# Nanobody design against a Sphingomonadaceae head-tail adaptor protein

Target, the head-tail adaptor protein: MSLDAGARDKRITIEARTVSEDGYGGEVETWSPYARPWADVIYGSGKEQREAAQQGGSQTASFEVLSNSKTRAISVINHRIAFDGGIWNITAKQDLGLNEGVRLTAIRAAG

Starting nanobody, numbered sequentially like the target: DVQLQASGGGSVQAGGSLRLSCVASQNISNAFAVGWYRQVPGSQRERVALIMLRRIYYAGSVEGRFTISRDNAKNSIYLQMNNLKPEDSAVYYCRARIEEEYWGQGTQVTVSS

Folding the sequences together gives this model.
């Protein structure tokens, strides 16, 4: 792969979701910093971008990070990515090799 | 802190080969990225070859001629440089990115026409 076209080693922020009650029995969702790993950011193909648009998102990408106890614990329900001025909702997590890496597939939230 | 020791540079004629080595002072198997950069005086350091997780990247000017590899058991990173050209002359630096970025001291490569 060419460095001129593809090397995207970027710092990203993983946020974790916490849900609490508001005193009326309602729920309040908060997001807080969880980890700031280096990531290889790989933007989706035309097919993947079309699928993201059908789900209301504006862009899709994969974020490949080192495997460790924190990144292996990321879940699509309880974590999201803050990157490049946007919030990216995680749609899939895949372990790469035997504890070598974690791939997070995500769609940038509209707006 | 991680220390990197680069070696293997020298003078060769155009068309020749060199193999650069970079030995880390401690285990670098957990590095997010390792690689080689080069710099000529008066210019910015440029990326030559990187291993990021399991992906390998090359600068267009060296693709097909240079091969990066690593040996985690020896805490080492290598750059095999074949069919060298005068424009490959530079100081070559190895780099490892774990939490922070660590650089070797550089090794000079000089290619005569």
């Amino acid at each position: 792969m060419s460095l001129d076209a593809g090397a995207r080693d970027k710092r990203i922020t993983i946020e974790a979701r916490t849900v609490s009650e508001d005193g009326y029995g309602g729920e309040v969702e908060t997001w807080s910093p969880y980890a700031r790993p280096w990531a290889d950011v790989i933007y989706g193909s035309g097919k993947e971008q079309r699928e993201a648009a059908q789900q209301g998102g504006s862009q899709t990408a994969s974020f490949e990070v080192l495997s460790n106890s924190k990144t292996r614990a990321i879940s699509v329900i309880n974590h999201r990515i803050a990157f490049d001025g946007g919030i990216w909702n995680i749609t899939a997590k895949q372990d790469l090799g035997l504890n070598e890496g974690v791939r997070l597939t995500a769609i940038r939230a509209a707006g | 802190d991680v220390q990197l020791q680069a070696s293997g540079g020298g003078s060769v004629q155009a068309g020749g080969s060199l193999r650069l080595s970079c030995v880390a002072s401690q285990n670098i198997s957990n590095a997010f990225a390792v690689g080689w950069y080069r710099q000529v005086p008066g210019s910015q350091r440029e990326r030559v070859a990187l291993i990021m997780l399991r992906r390998i990247y090359y600068a267009g000017s060296v693709e097909g001629r240079f091969t990066i590899s690593r040996d985690n058991a020896k805490n080492s990173i290598y750059l095999q440089m074949n069919n060298l050209k005068p424009e490959d002359s530079a100081v070559y630096y190895c780099r490892a990115r774990i939490e922070e970025e660590y650089w070797g001291q550089g090794t000079q490569v000089t290619v005569s026409s």

Every structure and binding outcome here comes from prediction, and nothing has been measured.

## Design 1: Phe32Tyr/Met52Arg

The starting nanobody is the first reference. Its CDR1 residue Phe32 rests against target Trp38, Ala39, Asp40 and Leu66, and Met52 in CDR2 lies against target Asp9 and Asp40. With both changed, the design ranks far worse and has no reliable binding pose. Arginine might seem suited to the aspartates, but it or the tyrosine hydroxyl may be hard to accommodate here.

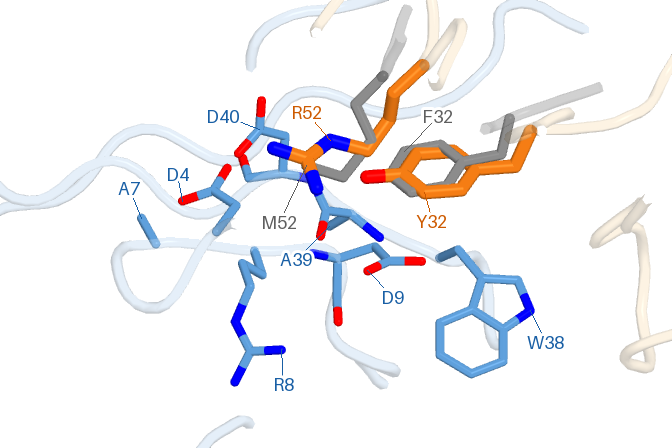
Phe32Tyr/Met52Arg near target Asp9, Trp38 and Asp40, with old side chains gray, new ones orange and target residues blue. In every panel, a dashed line is a polar contact in that particular model; the text follows the consensus of the predictions, so the two can differ.

## Design 2: Tyr58Phe/Glu100Asp

Tyr58 in CDR2 pairs its backbone with that of target Met1 and Leu3, while the nanobody's Glu100, in CDR3, makes no lasting contact. Predicted affinity is higher, and this design becomes the reference. Phe58 keeps the backbone hydrogen bonds and Asp100 stays clear of the target, so the contacts do not explain the gain.

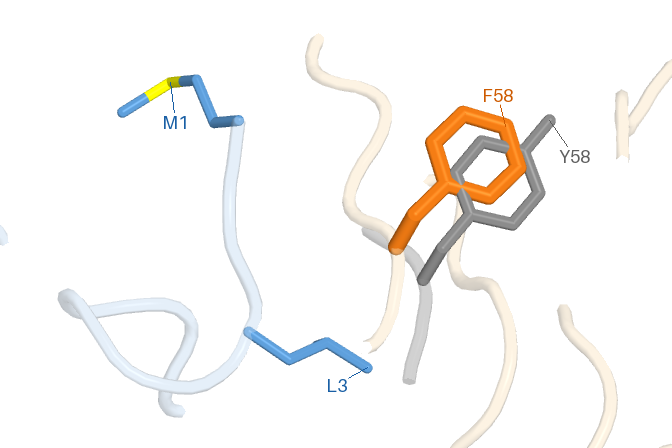
Tyr58Phe beside target Met1 and Leu3.

## Design 3: Phe32Trp/Tyr57Gly

Phe32 now touches target Asp9, Trp38, Ala39 and Asp40. Tyr57 in CDR2 lies against target Met1, Leu3, Ala7 and Asp40, hydrogen-bonding to the last. The modelled interaction gets much weaker, with no dependable pose. Tryptophan may crowd its site, while glycine gives up both an aromatic surface and a hydrogen bond.

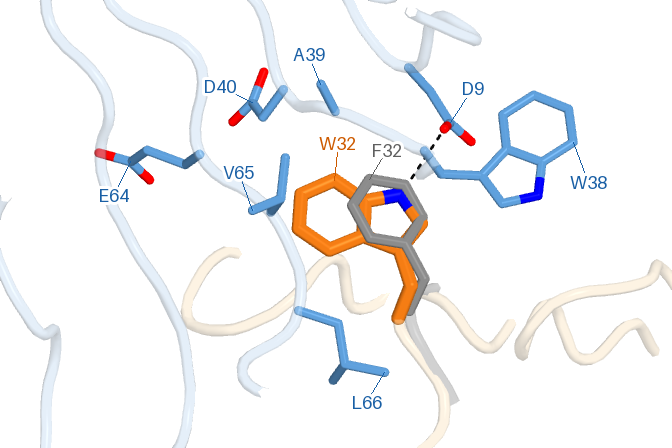
Phe32Trp among target Asp9, Trp38, Ala39, Asp40 and Leu66.

## Design 4: Phe32Tyr/Arg97Met

Phe32 and the CDR3 residue Arg97 both touch target Trp38, and Arg97 forms a salt bridge with target Asp9. Predicted affinity is far lower, and the nanobody cannot be placed with confidence. Methionine cannot supply the salt bridge, although Tyr32, shared with design 1, could also be responsible.

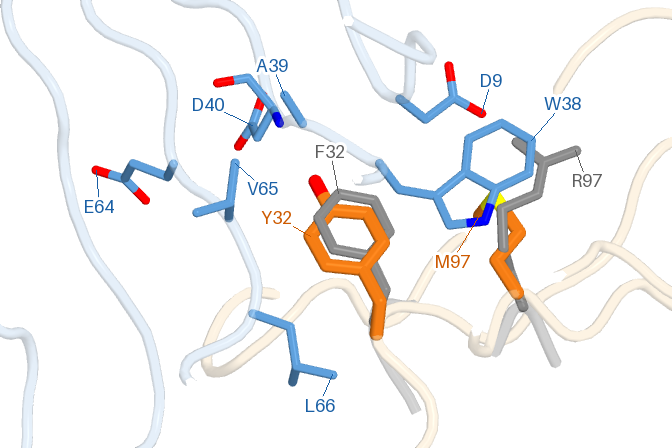
Phe32Tyr/Arg97Met near target Asp9, Trp38 and Asp40.

## Design 5: Phe32Glu/Met52His/Leu53Lys

Phe32 lies by target Trp38, Met52 against target Ala7, Asp9 and Asp40, and Leu53 in CDR2 against target Glu64, Val65 and Leu66. This combination ranks far worse, leaving the pose uncertain. The likely cost is lost nonpolar contact, perhaps compounded by placing Glu32 near the target's aspartates.

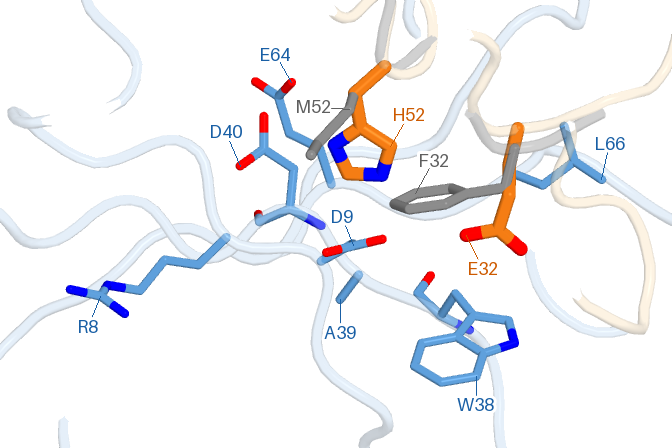
Phe32Glu/Met52His laid onto the reference pose, near target Asp9, Trp38 and Asp40.

## Design 6: Ala31Leu/Arg55Leu/Ile98Leu

Ala31 in CDR1 grazes target Leu66, and Ile98 in CDR3 grazes target Trp38. Arg55 in CDR2 contacts target Ile42 and forms a salt bridge with target Glu64, close to the like charge of target Arg103. The modelled interaction is much weaker, and no convincing pose emerges. Losing the salt bridge may outweigh any relief from repulsion, though the other leucines could contribute.

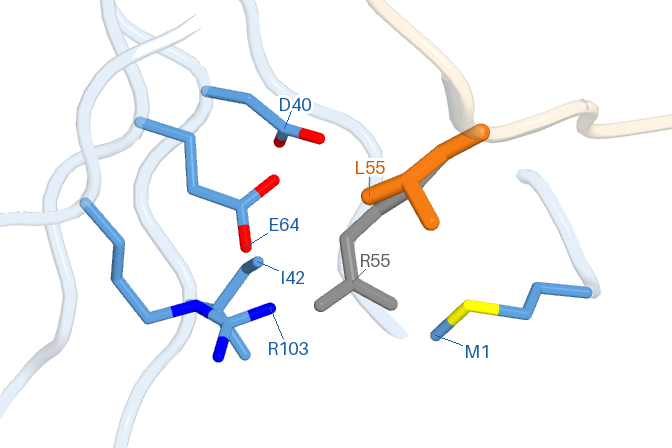
Arg55Leu laid onto the reference pose, near target Ile42, Glu64 and Arg103.

## Design 7: Arg54His/Arg97Lys

Arg54 in CDR2 touches target Leu96 and forms a salt bridge with target Glu100; Arg97 pairs with target Asp9 and leans on target Trp38. The design ranks better and takes over as the reference.

His54 touches target Glu100 without a salt bridge. Lys97 keeps arginine's contacts and adds a hydrogen bond to the Asp9 backbone. The nanobody's framework also engages Asp9, with a hydrogen bond from Tyr37 and a salt bridge from Arg47, while contacts with target Ala7 and Ile42 are lost. Better pairing around Asp9 plausibly explains the gain, but neither change is isolated.

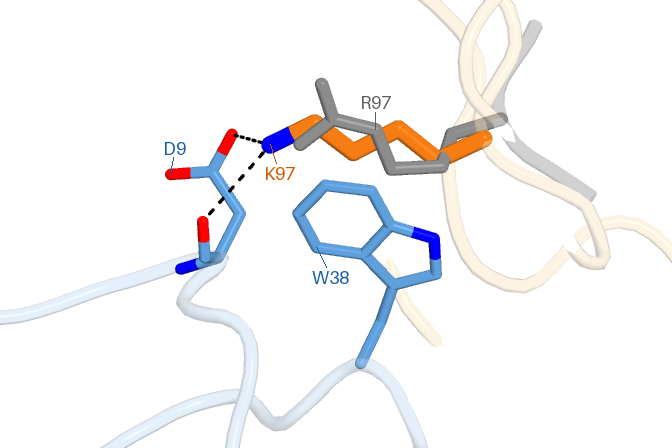
Arg97Lys beside target Asp9 and Trp38.

## Design 8: Tyr57Ile/Phe58Tyr

Tyr57 covers target Met1, Leu3 and Arg8 and hydrogen-bonds to target Asp40, while Phe58 pairs with the target's N-terminal backbone. Predicted affinity falls sharply. Ile57 reaches only Leu3, and Tyr58 makes no stable contact. The nanobody's Arg47 also loses Leu3, and its Tyr37 loses the bond to target Asp9. Since Tyr58 pairs normally in the starting design, the smaller Ile57 is the likelier cause.

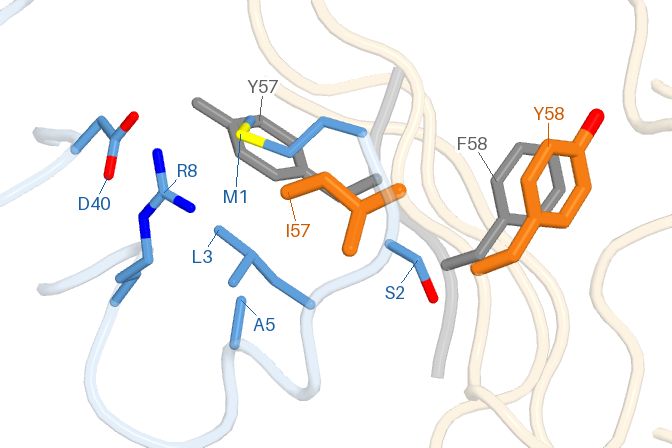
Tyr57Ile/Phe58Tyr near target Met1, Leu3, Arg8 and Asp40.

## Design 9: Arg55Asn/Phe58Tyr

In the reference, Arg55 forms salt bridges with target Asp40 and Glu64, and Phe58 bonds to the backbone of target Met1 and Leu3. The result ranks far worse and lacks a trustworthy pose. Short, neutral asparagine probably serves the acidic pair poorly, although the effect of Tyr58 cannot be separated.

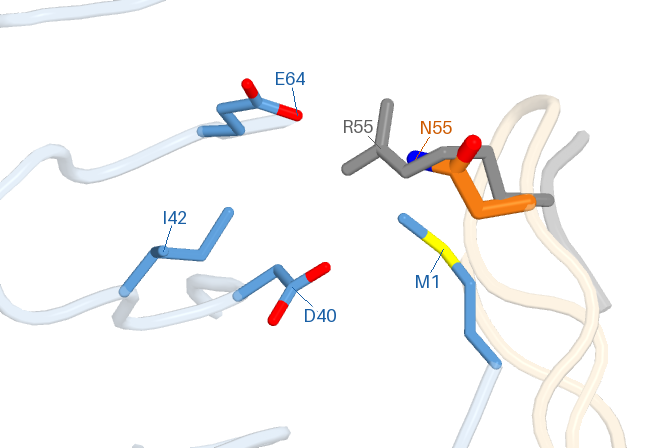
Arg55Asn laid onto the reference pose, near target Asp40 and Glu64.

## Design 10: Arg55Tyr/Tyr57Phe

Both original residues engage target Asp40, Arg55 by a salt bridge and Tyr57 by a hydrogen bond; Arg55 also pairs with target Glu64. The modelled interaction weakens greatly, and the pose is unresolved. Removing the charge and the hydroxyl together probably leaves these carboxylates short of partners.

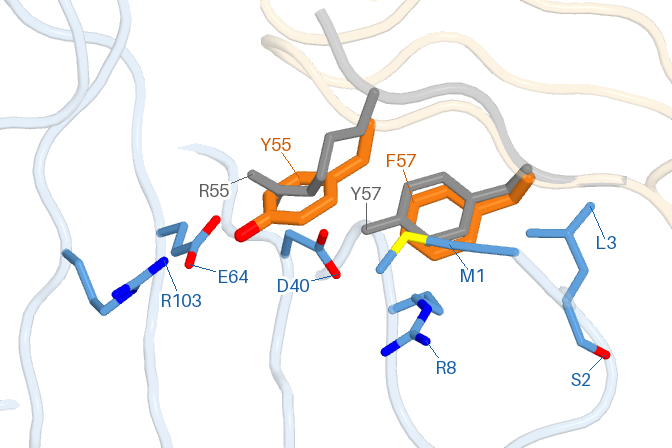
Arg55Tyr/Tyr57Phe laid onto the reference pose, near target Met1, Leu3, Asp40 and Glu64.

## Design 11: Phe58Tyr/Ile98Thr

Both positions hydrogen-bond through their backbones, Phe58 to target Met1 and Leu3 and Ile98 to target Trp38. Predicted affinity is much lower, with no reliable placement on the target. Either new residue could in principle keep those bonds, so the contacts offer no clear explanation.

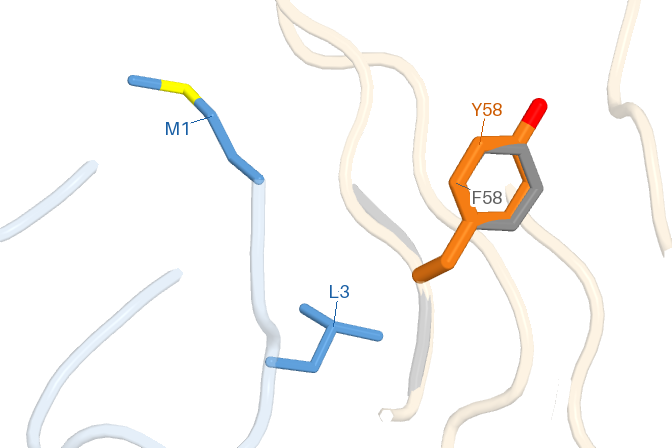
Phe58Tyr laid onto the reference pose, beside target Met1 and Leu3.

## Design 12: Leu53Lys/Tyr57Val/Lys97Arg

Leu53 sits against target Glu64, Val65 and Leu66, Tyr57 spans the target's N-terminus and Asp40, and Lys97 engages target Asp9 and Trp38. The design ranks far worse, without a credible pose. Arg97 is compatible with the earlier references, so suspicion falls mainly on the charge at 53 and the lost ring and hydroxyl at 57.

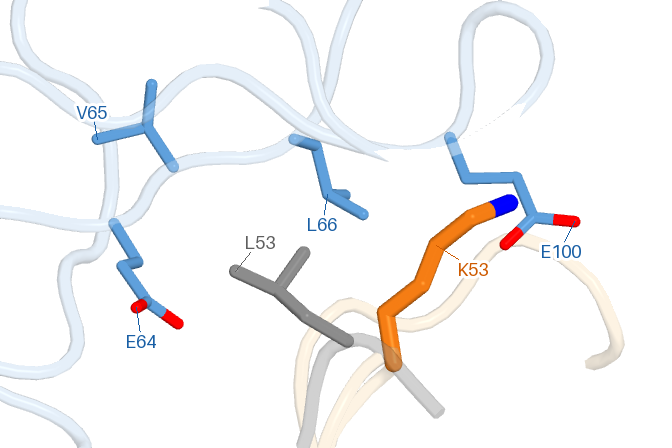
Leu53Lys beside target Glu64, Val65, Leu66 and Glu100.

## Design 13: Asn30Ile/His54Arg/Arg95Asp

Asn30 in CDR1 brushes target Leu66, His54 touches target Glu100, and Arg95 in CDR3 now only skims target Asp9. Predicted affinity is essentially unchanged, and the reference stays. Ile30 remains peripheral and Asp95 makes no lasting contact. Arg54 touches target Leu96 but lies near target Arg103, with no salt bridge, and the nanobody's Lys97 loses its bond to the Asp9 backbone. Reversing the charge at 95 appears tolerable, perhaps because that position contributes little here.

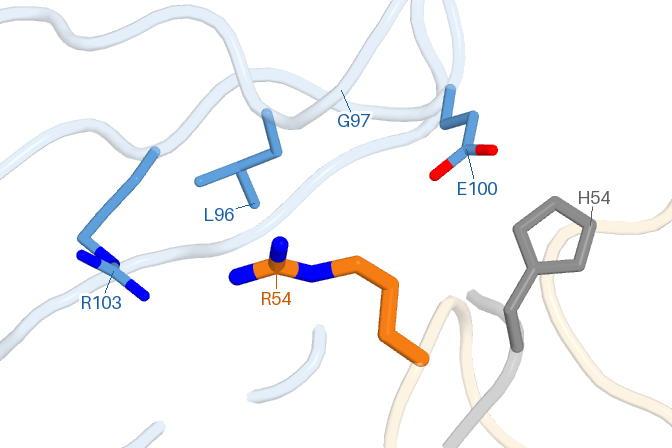
His54Arg among target Leu96, Glu100 and Arg103.

## Design 14: His54Arg/Arg55Lys/Arg95Asp

His54 lies against target Glu100, Arg55 bridges target Asp40 and Glu64, and Arg95 is marginally in touch with target Asp9. The modelled interaction gets stronger, making this the new reference.

Arg54 forms a salt bridge with target Glu100, and Lys55 keeps both acidic partners while adding contact with target Met1. Asp95 stays off the target. Elsewhere in the nanobody, Leu50 reaches Asp9, and Lys97 loses its bond to that residue's backbone. Comparison with design 13 suggests that Lys55 helps, perhaps by letting Arg54 find its partner, but the two designs also differ at position 30.

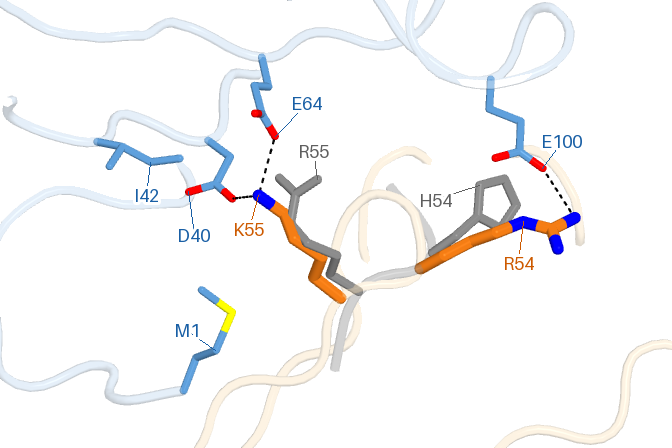
His54Arg/Arg55Lys near target Met1, Asp40, Glu64 and Glu100.

## Design 15: Phe58Tyr/Lys97Ala

Phe58 pairs with the backbone of target Met1 and Leu3; Lys97 rests on target Trp38 and forms a salt bridge with target Asp9. The ranking drops steeply, and the pose becomes uncertain. Alanine offers neither the charge nor the reach of lysine, which is a plausible cause, though Tyr58 is again present.

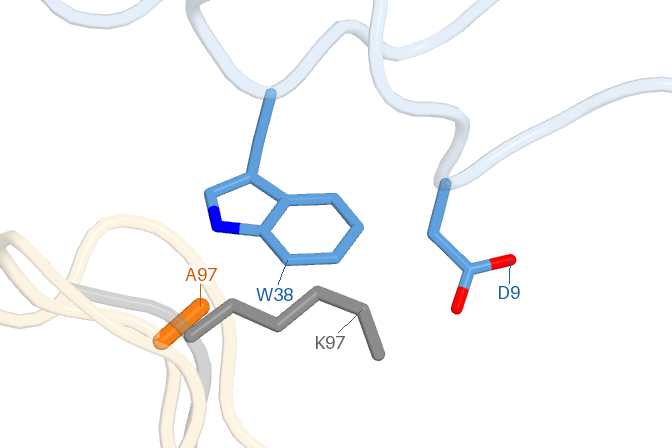
Lys97Ala laid onto the reference pose, beside target Asp9 and Trp38.

## Design 16: Ala59His/Glu101Met

Ala59 in CDR2 lightly touches target Leu3 and Asp4, and Glu101 in CDR3 lies against target Trp38. Predicted affinity is lower. His59 only grazes Leu3, and Met101 has no stable contact. The nanobody gains contacts with target Ser2 and Ala7, but its Phe32 and Tyr37 lose target Asp9, and its Arg47 loses the bond to the Leu3 backbone. This suggests an unfavorable shift of the target's N-terminal loop.

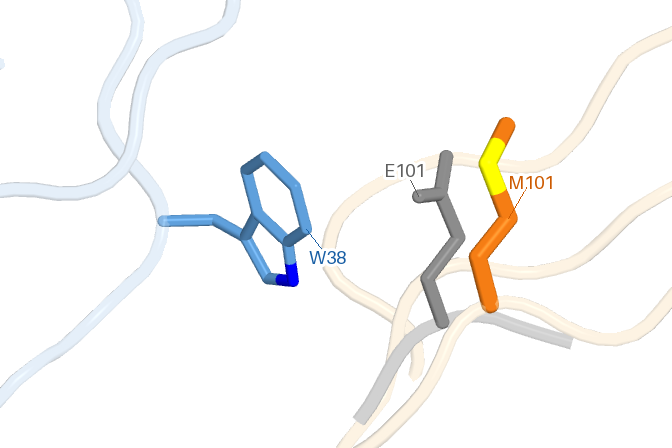
Glu101Met beside target Trp38.

## Design 17: Asn30Arg/Phe58Pro

Asn30 sits at the edge of target Leu66, and Phe58 hydrogen-bonds to the backbone of target Met1 and Leu3. The modelled interaction gets weaker. Arg30 stays marginal, while Pro58 keeps only the bond to Leu3. The nanobody's Lys55 and Ile56 also release Met1, and Lys55 loses its salt bridge with target Asp40. Proline has no amide hydrogen to donate, which probably disrupts the backbone pairing.

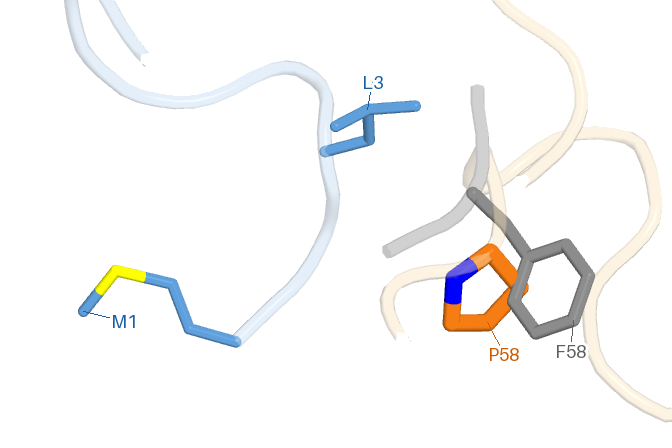
Phe58Pro beside target Met1 and Leu3.

## Design 18: Leu50Asn/Phe58Asn

Leu50 in CDR2 lies against target Leu3 and Asp9, and Phe58 pairs with the target's N-terminal backbone. This design ranks worse. Asn50 only brushes Asp9, and Asn58 has no persistent contact. The nanobody's Arg47 loses Leu3, while its Lys55 leaves target Met1 and lies near the like charge of target Arg8. Polar replacements appear to loosen the hold on the N-terminus, though their separate effects are unknown.

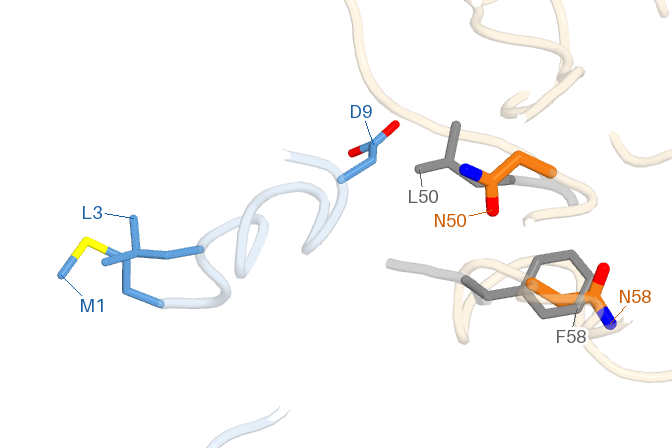
Leu50Asn/Phe58Asn near target Met1, Leu3 and Asp9.

## The final design and what the target favors

Design 14 is the best overall, ranking far better than the start with a confidently predicted interface. It carries Arg55Lys/Tyr58Phe/Arg95Asp/Arg97Lys/Glu100Asp, with position 54 restored to arginine.

Final sequence: DVQLQASGGGSVQAGGSLRLSCVASQNISNAFAVGWYRQVPGSQRERVALIMLRKIYFAGSVEGRFTISRDNAKNSIYLQMNNLKPEDSAVYYCDAKIEDEYWGQGTQVTVSS

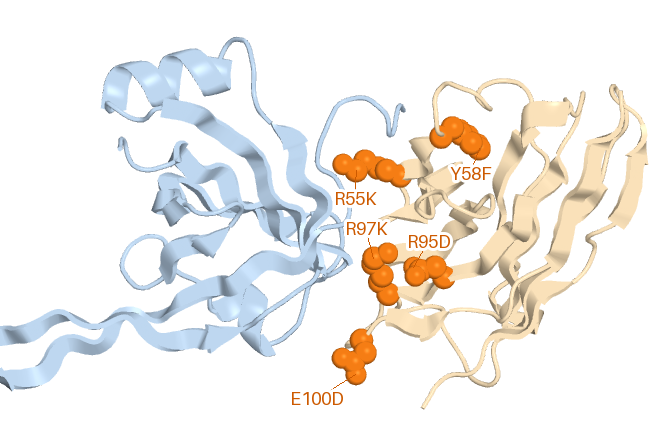
The final complex, with the target pale blue, the nanobody pale orange and side chains that differ from the start as orange spheres.

The predictions favor a binder that meets the target's acidic residues with long, positive side chains. In the nanobody, Lys55 serves target Asp40 and Glu64, while Lys97 and Arg47 serve target Asp9, helped by a hydrogen bond from Tyr37. Every design with a neutral residue at 55 or 97 ranks far worse. Arg54 pairs with target Glu100, but histidine is tolerated there, and position 95 need not be positive.

The target's N-terminus calls for backbone pairing through binder positions 56 and 58, with Leu50 and Tyr57 covering target Leu3. Tyrosine suits position 57 because it combines a ring with a hydrogen bond to target Asp40. Phenylalanine is favored at 58, where designs with proline, asparagine or a return to tyrosine all rank worse.

Along the target's strands, the predictions favor keeping the binder's nonpolar Phe32 against Trp38 to Asp40, Met52 beside Asp40, and Leu53 against Glu64 to Leu66. They disfavor polar or bulkier replacements at these positions, neutralizing 55 or 97, and trimming Tyr57. Because every design combines changes, these preferences rest on recurring patterns rather than isolated effects.